Designing a nanobody against a bacterial YtkA-like domain-containing protein

Protein loops that mix exposed hydrophobic side chains with acidic and other polar groups pose a chemical problem: a binder has to cover the former without stripping water from the latter and leaving them unpartnered. That was the kind of surface at issue on this target, a bacterial YtkA-like domain-containing protein. All structures and binding outcomes here were computed, and none was measured.

Target sequence: MQVSKHISIIWTFLFLISCNENNTLSPQFEPEITNNTDSFEFQATGVNNVTQTLTYTWENTGTQANINQASIITSGSATLKIEDTNGEVVYQKDLKENGNFSSVFGFSGDWKITVTLSKMSGDINFRVEKSTP

Starting nanobody sequence: QVQLVESGGGLVQAGGSLRLSCVVSGSISSDYILGWYRQAPGKQRELVAAITSDGTTNYVDSVKGRFTISKDNAKKTVYLQMNSLKPEDTADYFCNLRQKTYPSETVWGQGTQVTVSS

Predicted starting complex, target first:
């Protein structure tokens, strides 16, 4: 009667995955976005020395937007720009300017929201909503 | 080519009135926005009032109740009636047309000066 041999060979390959930091590939933050027809919200807390441009498509069924800005910029800069469906600028403001604002008239459709950060630290909060007459 | 020609600016005492006119030459689409903007020395150009092709109007808060935008489609003219003028209304006033053409078109007038003396 033959006894079967068990051969156990355990090969462990340790793959070290390291996150490389470089200026072109490092994500610096994850903003919280709510993007609905006629209502857009952007929130980012604990932003630390971020340089980045973010763009969003936002559907506005109206011809104007109301903007609320409520940010704390501790260093660097942050800018909000909004373009109507034809690419014309209807709003542009430094996000450190807190308050309620209105865009100029634009054409309804897909509007472009651009947030530009330059070595920015702080908290960013803004809303963009269709104006109702 | 679309062109805008403003008129009606000048010197007026505080509490007075002026009416600005802007004549549009060339083709106007059925979907447009006509507006009045102003720029005071050392300040950015700001919207004063706008009117859409369907007649909807909007005003900056500082002029509500004092200024009225209107249009005459037959004359291809937009007006700004300025009542109860204040020294802070002193600026260059510009007519603007935005229209949905291919390619889309934005046109500025050359401006007309309004000076309100105290």
């Amino acid at each position: 009667m033959q006894v079967s041999k068990h051969i156990s060979i355990i090969w462990t390959f340790l793959f070290l995955i390291s996150c490389n930091e470089n200026n072109t590939l490092s994500p610096q933050f994850e903003p919280e976005i709510t993007n609905n027809t006629d209502s857009f919200e952007f929130q980012a807390t604990g932003v630390n020395n971020v340089t980045q441009t973010l763009t969003y498509t936002w559907e506005n069924t109206g011809t104007q937007a109301n903007i609320n800005q409520a940010s704390i910029i501790t260093s660097g800069s942050a800018t909000l720009k909004i373009e109507d469906t034809n690419g014309e600028v209807v709003y542009q403001k430094d996000l450190k300017e807190n308050g309620n604002f209105s865009s100029v008239f634009g054409f309804s459709g897909d509007w472009k929201i651009t947030v530009t950060l330059s070595k920015m630290s702080g908290d960013i909060n803004f809303r963009v909503e269709k104006s109702t007459p | 080519q679309v062109q805008l020609v403003e008129s009606g600016g000048g010197l007026v005492q505080a509490g007075g009135s002026l009416r600005l006119s802007c004549v549009v030459s060339g083709s106007i689409s059925s979907d447009y926005i006509l507006g009045w903007y102003r720029q005071a020395p050392g300040k950015q150009r700001e919207l004063v009032a706008a009117i859409t092709s369907d007649g909807t109007t909007n005003y900056v808060d500082s002029v509500k109740g004092r200024f009225t935008i209107s249009k005459d489609n037959a004359k291809k003219t937009v007006y700004l009636q300025m009542n109860s003028l204040k020294p802070e209304d002193t600026a260059d006033y510009f007519c603007n047309l935005r229209q949905k053409t291919y390619p889309s078109e934005t046109v500025w007038g050359q401006g007309t000066q309004v000076t309100v003396s105290s």

Residues are numbered sequentially along each chain, not by an antibody scheme, and CDR1 to CDR3 are the nanobody's antigen-binding loops. The starting design had no dependable predicted placement on the target. It served as the initial lead, and each variant was built from, and compared with, the current lead.

1. The mutation T52I, in CDR2, gave a better predicted binder. The nanobody now settled into a defined pose, with its Ile52 against the target's Phe105. Replacing threonine's hydroxyl with hydrocarbon probably gave that aromatic ring a more suitable neighbour. This variant became the current lead.

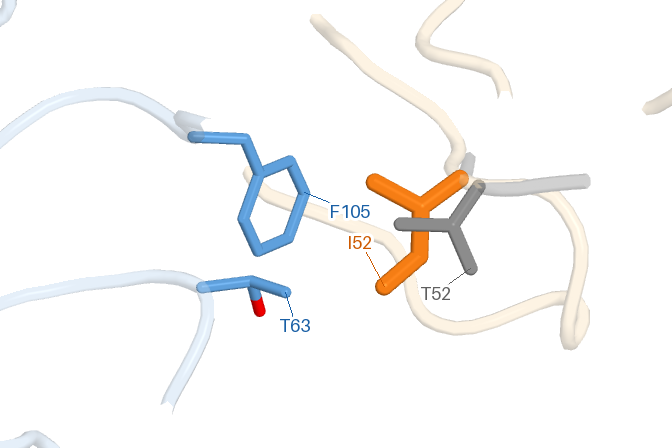
T52I is shown near the target's Thr63 and Phe105, with the old side chain gray, the new one orange and target residues blue. In every panel, a dashed line is a polar contact in that particular model; some don't hold up in repeat predictions, and the text doesn't count them.

2. With I52N at the same position, the variant was inferior by the score. Ile52 had rested on the target's Phe105, whereas the asparagine version had no reliable pose. Asparagine is close to isoleucine in size, so its polarity was the likelier problem. Ile52 stayed.

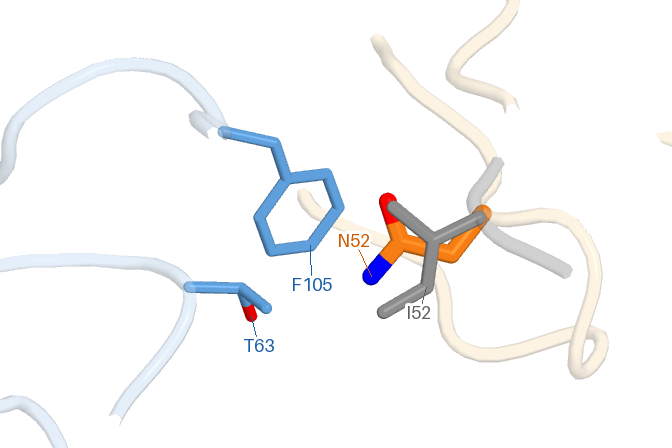
I52N is shown beside the target's Thr63 and Phe105.

3. Combining I52H with R98H, in CDR3, produced a much poorer predicted binder. In the lead, Ile52 touched the target's Phe105, while Arg98 formed a salt bridge with the target's Asp84 and lay against Glu88 and Phe107. The variant could not be placed with confidence. Histidine is more polar than isoleucine, and shorter than arginine and mostly uncharged, so either mutation could have been responsible. Neither was kept.

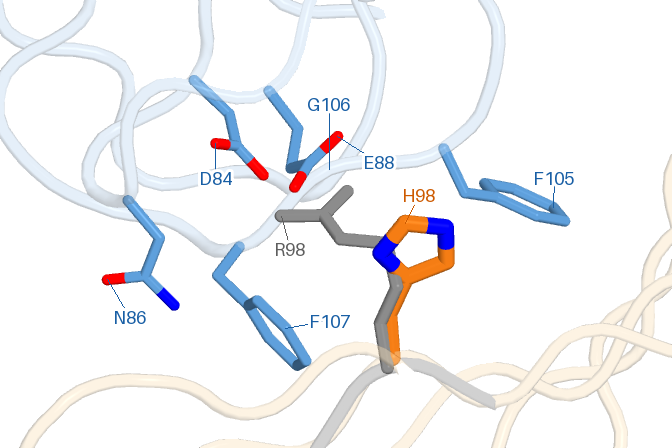
R98H is overlaid on the earlier design's pose, among target residues including Asp84, Glu88 and Phe107.

4. I33Y, in CDR1, together with R98Q was far inferior by the score. Ile33 had lain across the target's Phe105, Gly106 and Phe107, and no credible pose remained. Tyrosine added bulk there, while neutral glutamine could not reproduce the salt bridge from Arg98 to the target's Asp84. Their effects could not be separated here, and both were dropped.

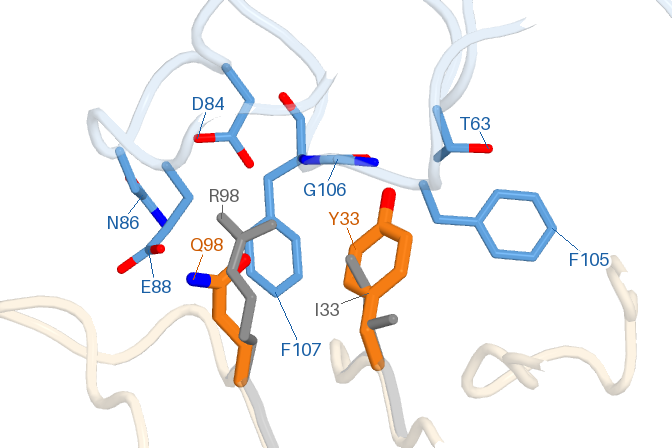
R98Q and I33Y are laid onto the earlier design's pose, near target residues including Asp84, Glu88, Phe105 and Phe107.

5. The pair I33V and T106F, the latter in CDR3, made a much poorer predicted binder. Valine offered one carbon fewer to the target's Phe105–Phe107 stretch, and phenylalanine lacked the hydroxyl of the nanobody's Thr106, which had hydrogen-bonded to the target's Glu88. The model found no convincing arrangement, leaving the blame unassigned and the lead unchanged.

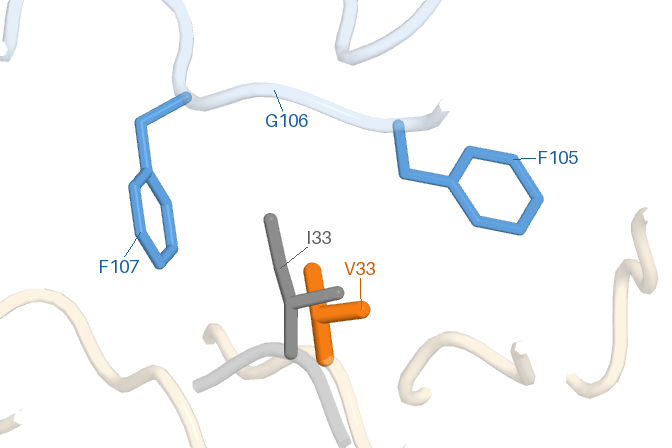
I33V is shown against the target's Phe105, Gly106 and Phe107.

6. D31E, in CDR1, left the design about level by the score. Asp31 had leaned on the target's Phe107, and the longer glutamate only grazed it. With the charge preserved, that close contact was apparently dispensable. Asp31 was retained.

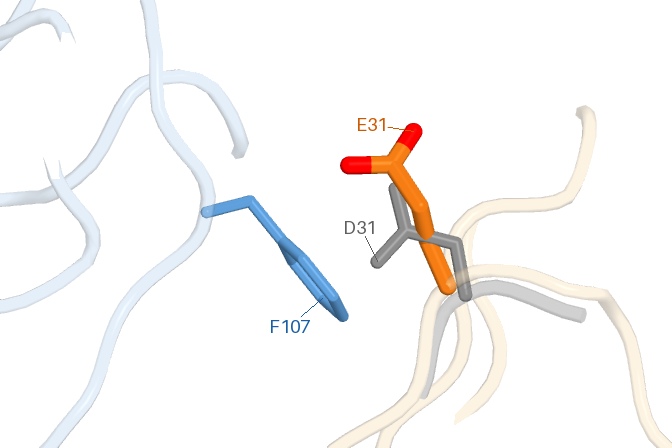
D31E is shown next to the target's Phe107.

7. Next door in CDR1, Y32L yielded a much poorer predicted binder. Tyr32 had scarcely reached the target's Phe107, yet with leucine the pose became uncertain. So faint a contact did not explain the result; the ring may have supported the nanobody's own loop structure. Tyr32 stayed.

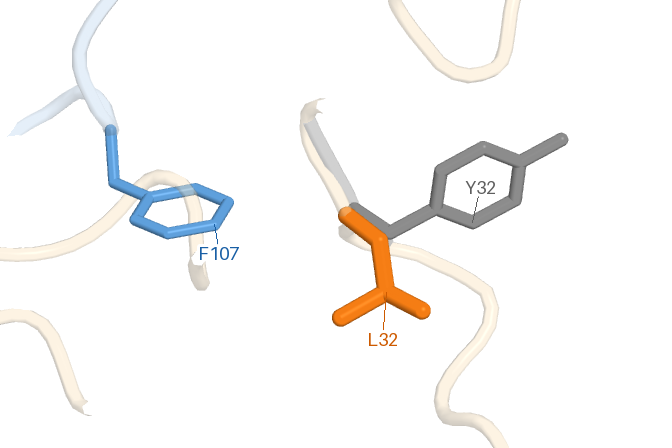
Y32L is superimposed on the earlier design's pose, near the target's Phe107.

8. On its own, I33Y was far inferior by the score. The fit of Ile33 along the target's Phe105, Gly106 and Phe107 gave way to no dependable pose. Tyrosine was probably too bulky to sit so near the target's backbone. It was discarded, and was evidently enough to account for the outcome of variant 4, leaving the effect of R98Q unknown.

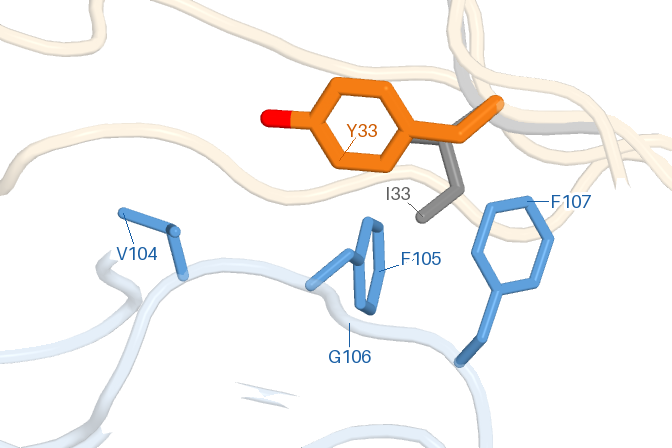
I33Y is shown alongside target residues Val104 to Phe107.

9. N58D in CDR2, with Y102K in CDR3, gave a better predicted binder. Like the asparagine, Asp58 touched the target's Phe105, but it added a hydrogen bond to Gln64, whose amide suits a carboxylate acceptor. Neither Tyr102 nor Lys102 engaged the target consistently. Elsewhere, the nanobody's Thr56 came against Phe105, and its Thr106 lost the hydrogen bond to Glu88. The new bond was a plausible cause, though Lys102 may have helped indirectly. Both mutations entered the current lead.

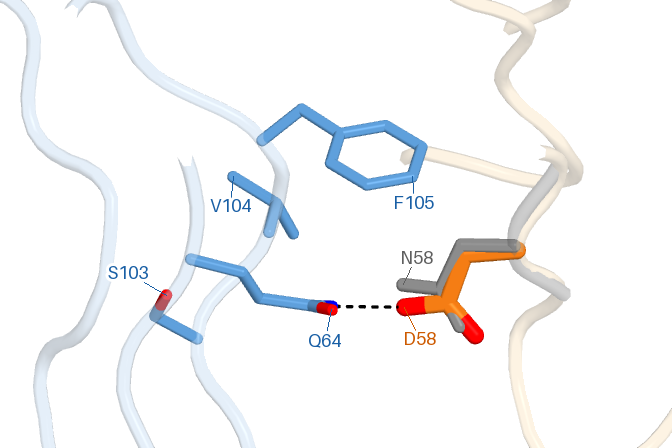
N58D is shown with the target's Gln64, Ser103, Val104 and Phe105.

10. After I33L, the design was inferior by the score. Leu33 still met the target's Phe105 and Phe107 but lost Gly106, and a new contact between the nanobody's Ile52 and the target's Thr63 did not compensate. Leucine is isoleucine's isomer, which suggested that shape mattered here as well as hydrophobicity. Ile33 remained.

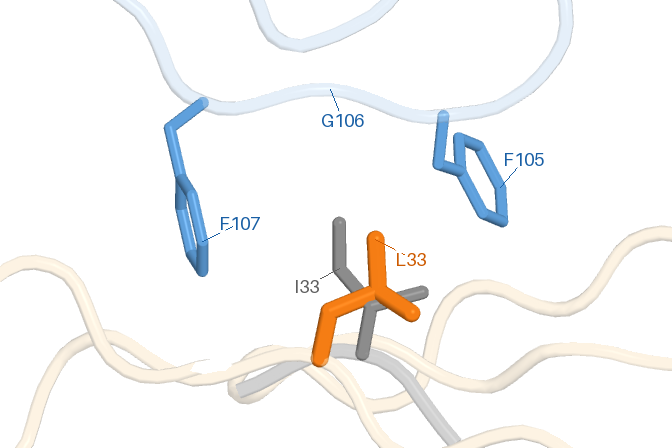
I33L is shown against the target's Phe105, Gly106 and Phe107.

11. D31G with T57I, in CDR2, made a poorer predicted binder. Gly31 hardly reached the target's Phe107, and position 57 merely brushed Phe105 before and after. Meanwhile, the nanobody's Ile52 gained contact with Thr63 and its Thr106 regained the hydrogen bond to Glu88. These contacts explained little, since Glu31 had withdrawn from Phe107 without penalty. Glycine may have loosened CDR1, but it was not tested alone. Neither mutation was carried forward.

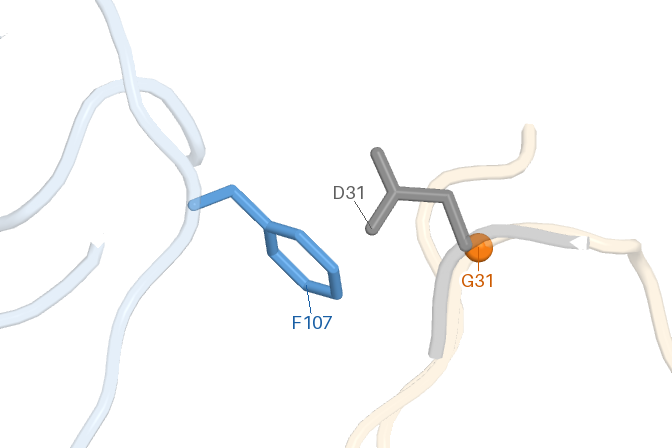
D31G is shown near the target's Phe107.

12. The variant bearing D31K and I52A was far inferior by the score. Asp31 and Ile52 had rested on the target's Phe107 and Phe105 respectively, and now no pose could be trusted. Alanine removed most of a hydrophobic side chain while lysine reversed a charge; either might have done the damage. The lead stood.

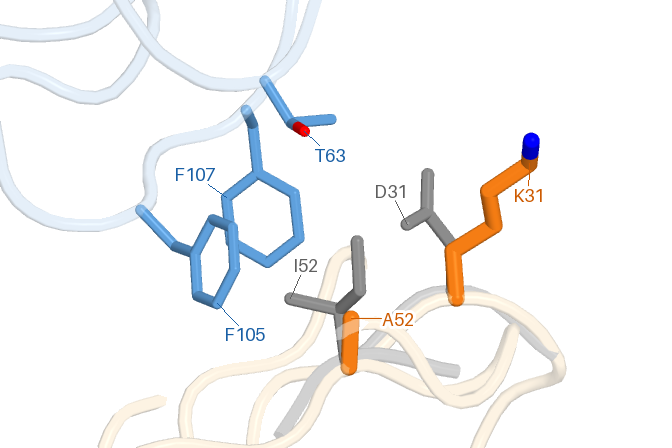
I52A and D31K are laid onto the earlier design's pose, with the target's Thr63, Phe105 and Phe107.

13. R98I and S104D, both in CDR3, resulted in a poorer predicted binder. Ile98 kept the target's Phe107 but gave up the Asp84 salt bridge and the Glu88 contact. The nanobody's Ser104 had touched Asn86, whereas Asp104 found no lasting partner. New contacts from its Pro103 to Asn86 and Ile52 to Thr63 did not make up the difference. Both mutations made CDR3 more negative near an acidic patch, a likely liability, and both were dropped.

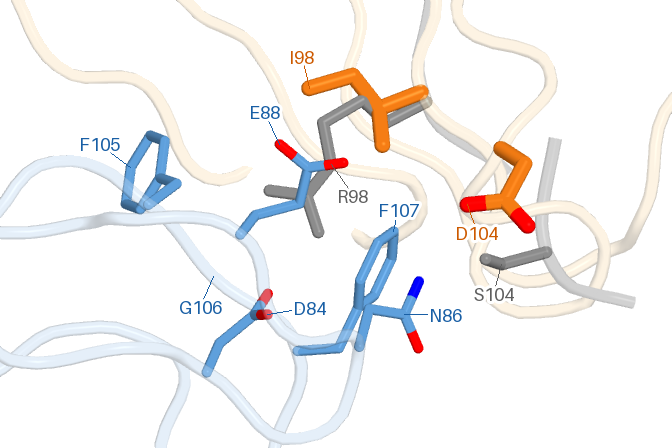
R98I and S104D are shown among target residues including Asp84, Asn86, Glu88 and Phe107.

14. With T56D in CDR2 and T101G in CDR3, the variant was superior by the score. Asp56 only skimmed the target's Phe105, on which threonine had rested. Thr101 had made no consistent contact, but the backbones of Gly101 and the nanobody's Gln99 now hydrogen-bonded to the target's Asn86, and Ile52 reached Thr63. Glycine's flexibility may have let CDR3 turn toward Asn86, although neither mutation was isolated. The variant became the current lead.

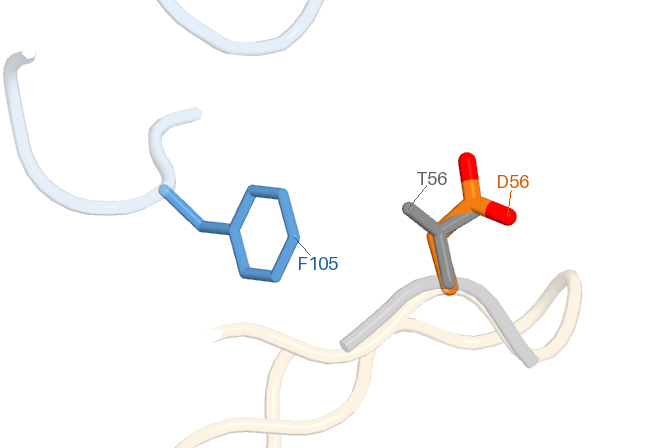
T56D is shown beside the target's Phe105.

15. D58Y gave a much poorer predicted binder. Tyr58 spread over the target's Thr63, Phe105 and Phe107, but the aspartate's hydrogen bond to Gln64 disappeared. Broader packing seemingly could not replace a well-placed polar bond, and the large ring may also have disturbed the fit. Asp58 was kept.

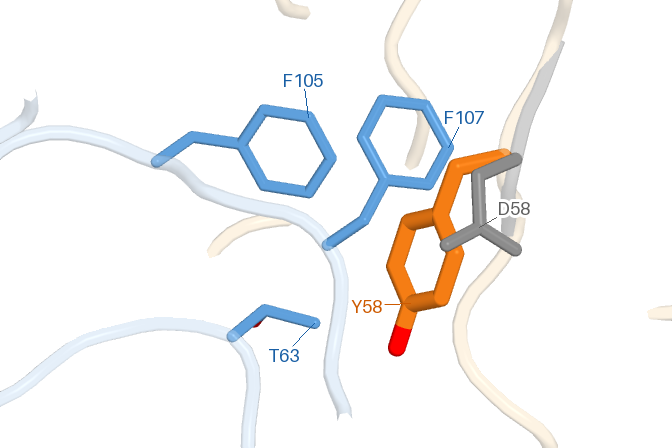
D58Y is shown with the target's Thr63, Phe105 and Phe107, the old binder laid onto the new pose.

16. A50G and I52F, both in CDR2, left the design far inferior by the score. Without alanine's methyl group, Gly50 almost lost touch with the target's Phe105, and Phe52 kept Thr63 but no longer met Phe105. The nanobody's Asp31 also left Phe107, and its Lys100 lost a hydrogen bond to the backbone of Ser108. Together the mutations probably spoiled the seat for Phe105 and shifted the interface. Neither was adopted.

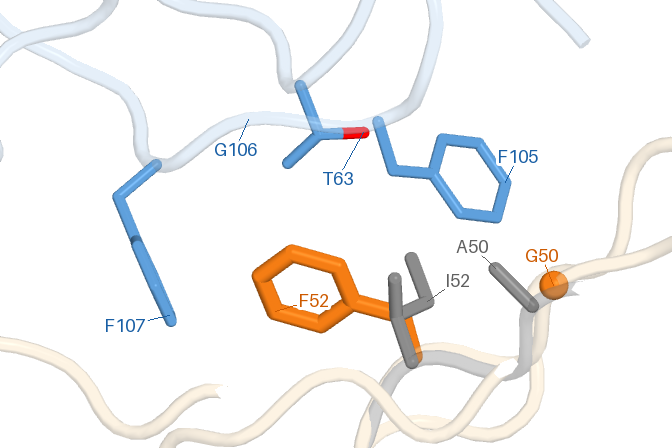
I52F and A50G are shown with the target's Thr63, Phe105, Gly106 and Phe107.

The best design overall was variant 14, carrying T52I, T56D, N58D, T101G and Y102K. It was a far better predicted binder than the start, although its interface was modelled with only moderate confidence.

Final nanobody sequence: QVQLVESGGGLVQAGGSLRLSCVVSGSISSDYILGWYRQAPGKQRELVAAIISDGDTDYVDSVKGRFTISKDNAKKTVYLQMNSLKPEDTADYFCNLRQKGKPSETVWGQGTQVTVSS

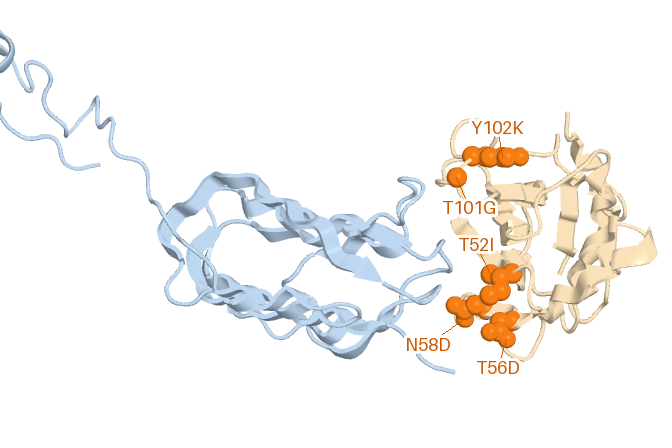
The whole final complex is shown with the target pale blue, the binder pale orange and side chains that differ from the start as orange spheres.

The predictions favored a closely fitted hydrophobic surface over the target's Val104–Phe107 stretch. The nanobody's Ile33 spanned Phe105 to Phe107, Ala50 and Ile52 flanked Phe105, and framework Leu47 covered Val104. Isoleucine was preferred at both 33 and 52, with the clearest evidence against leucine or tyrosine at 33 and small polar residues at 52.

Around that core, they favored specific polar partners: a compact acceptor, Asp58, for the target's Gln64, and a long cation, Arg98, to pair with Asp84, lie against Glu88 and Phe107, and hydrogen-bond to the backbone of Phe105. In CDR3, the backbones of Gln99 and Gly101 engaged Asn86, Pro103 rested on it, and Lys100 met Phe107 and the backbone of Ser108. The predictions argued against an aromatic ring at 58, against replacing Tyr32 with leucine and, less firmly because those mutations came in pairs, against shrinking Ala50 or removing the positive charge at 98.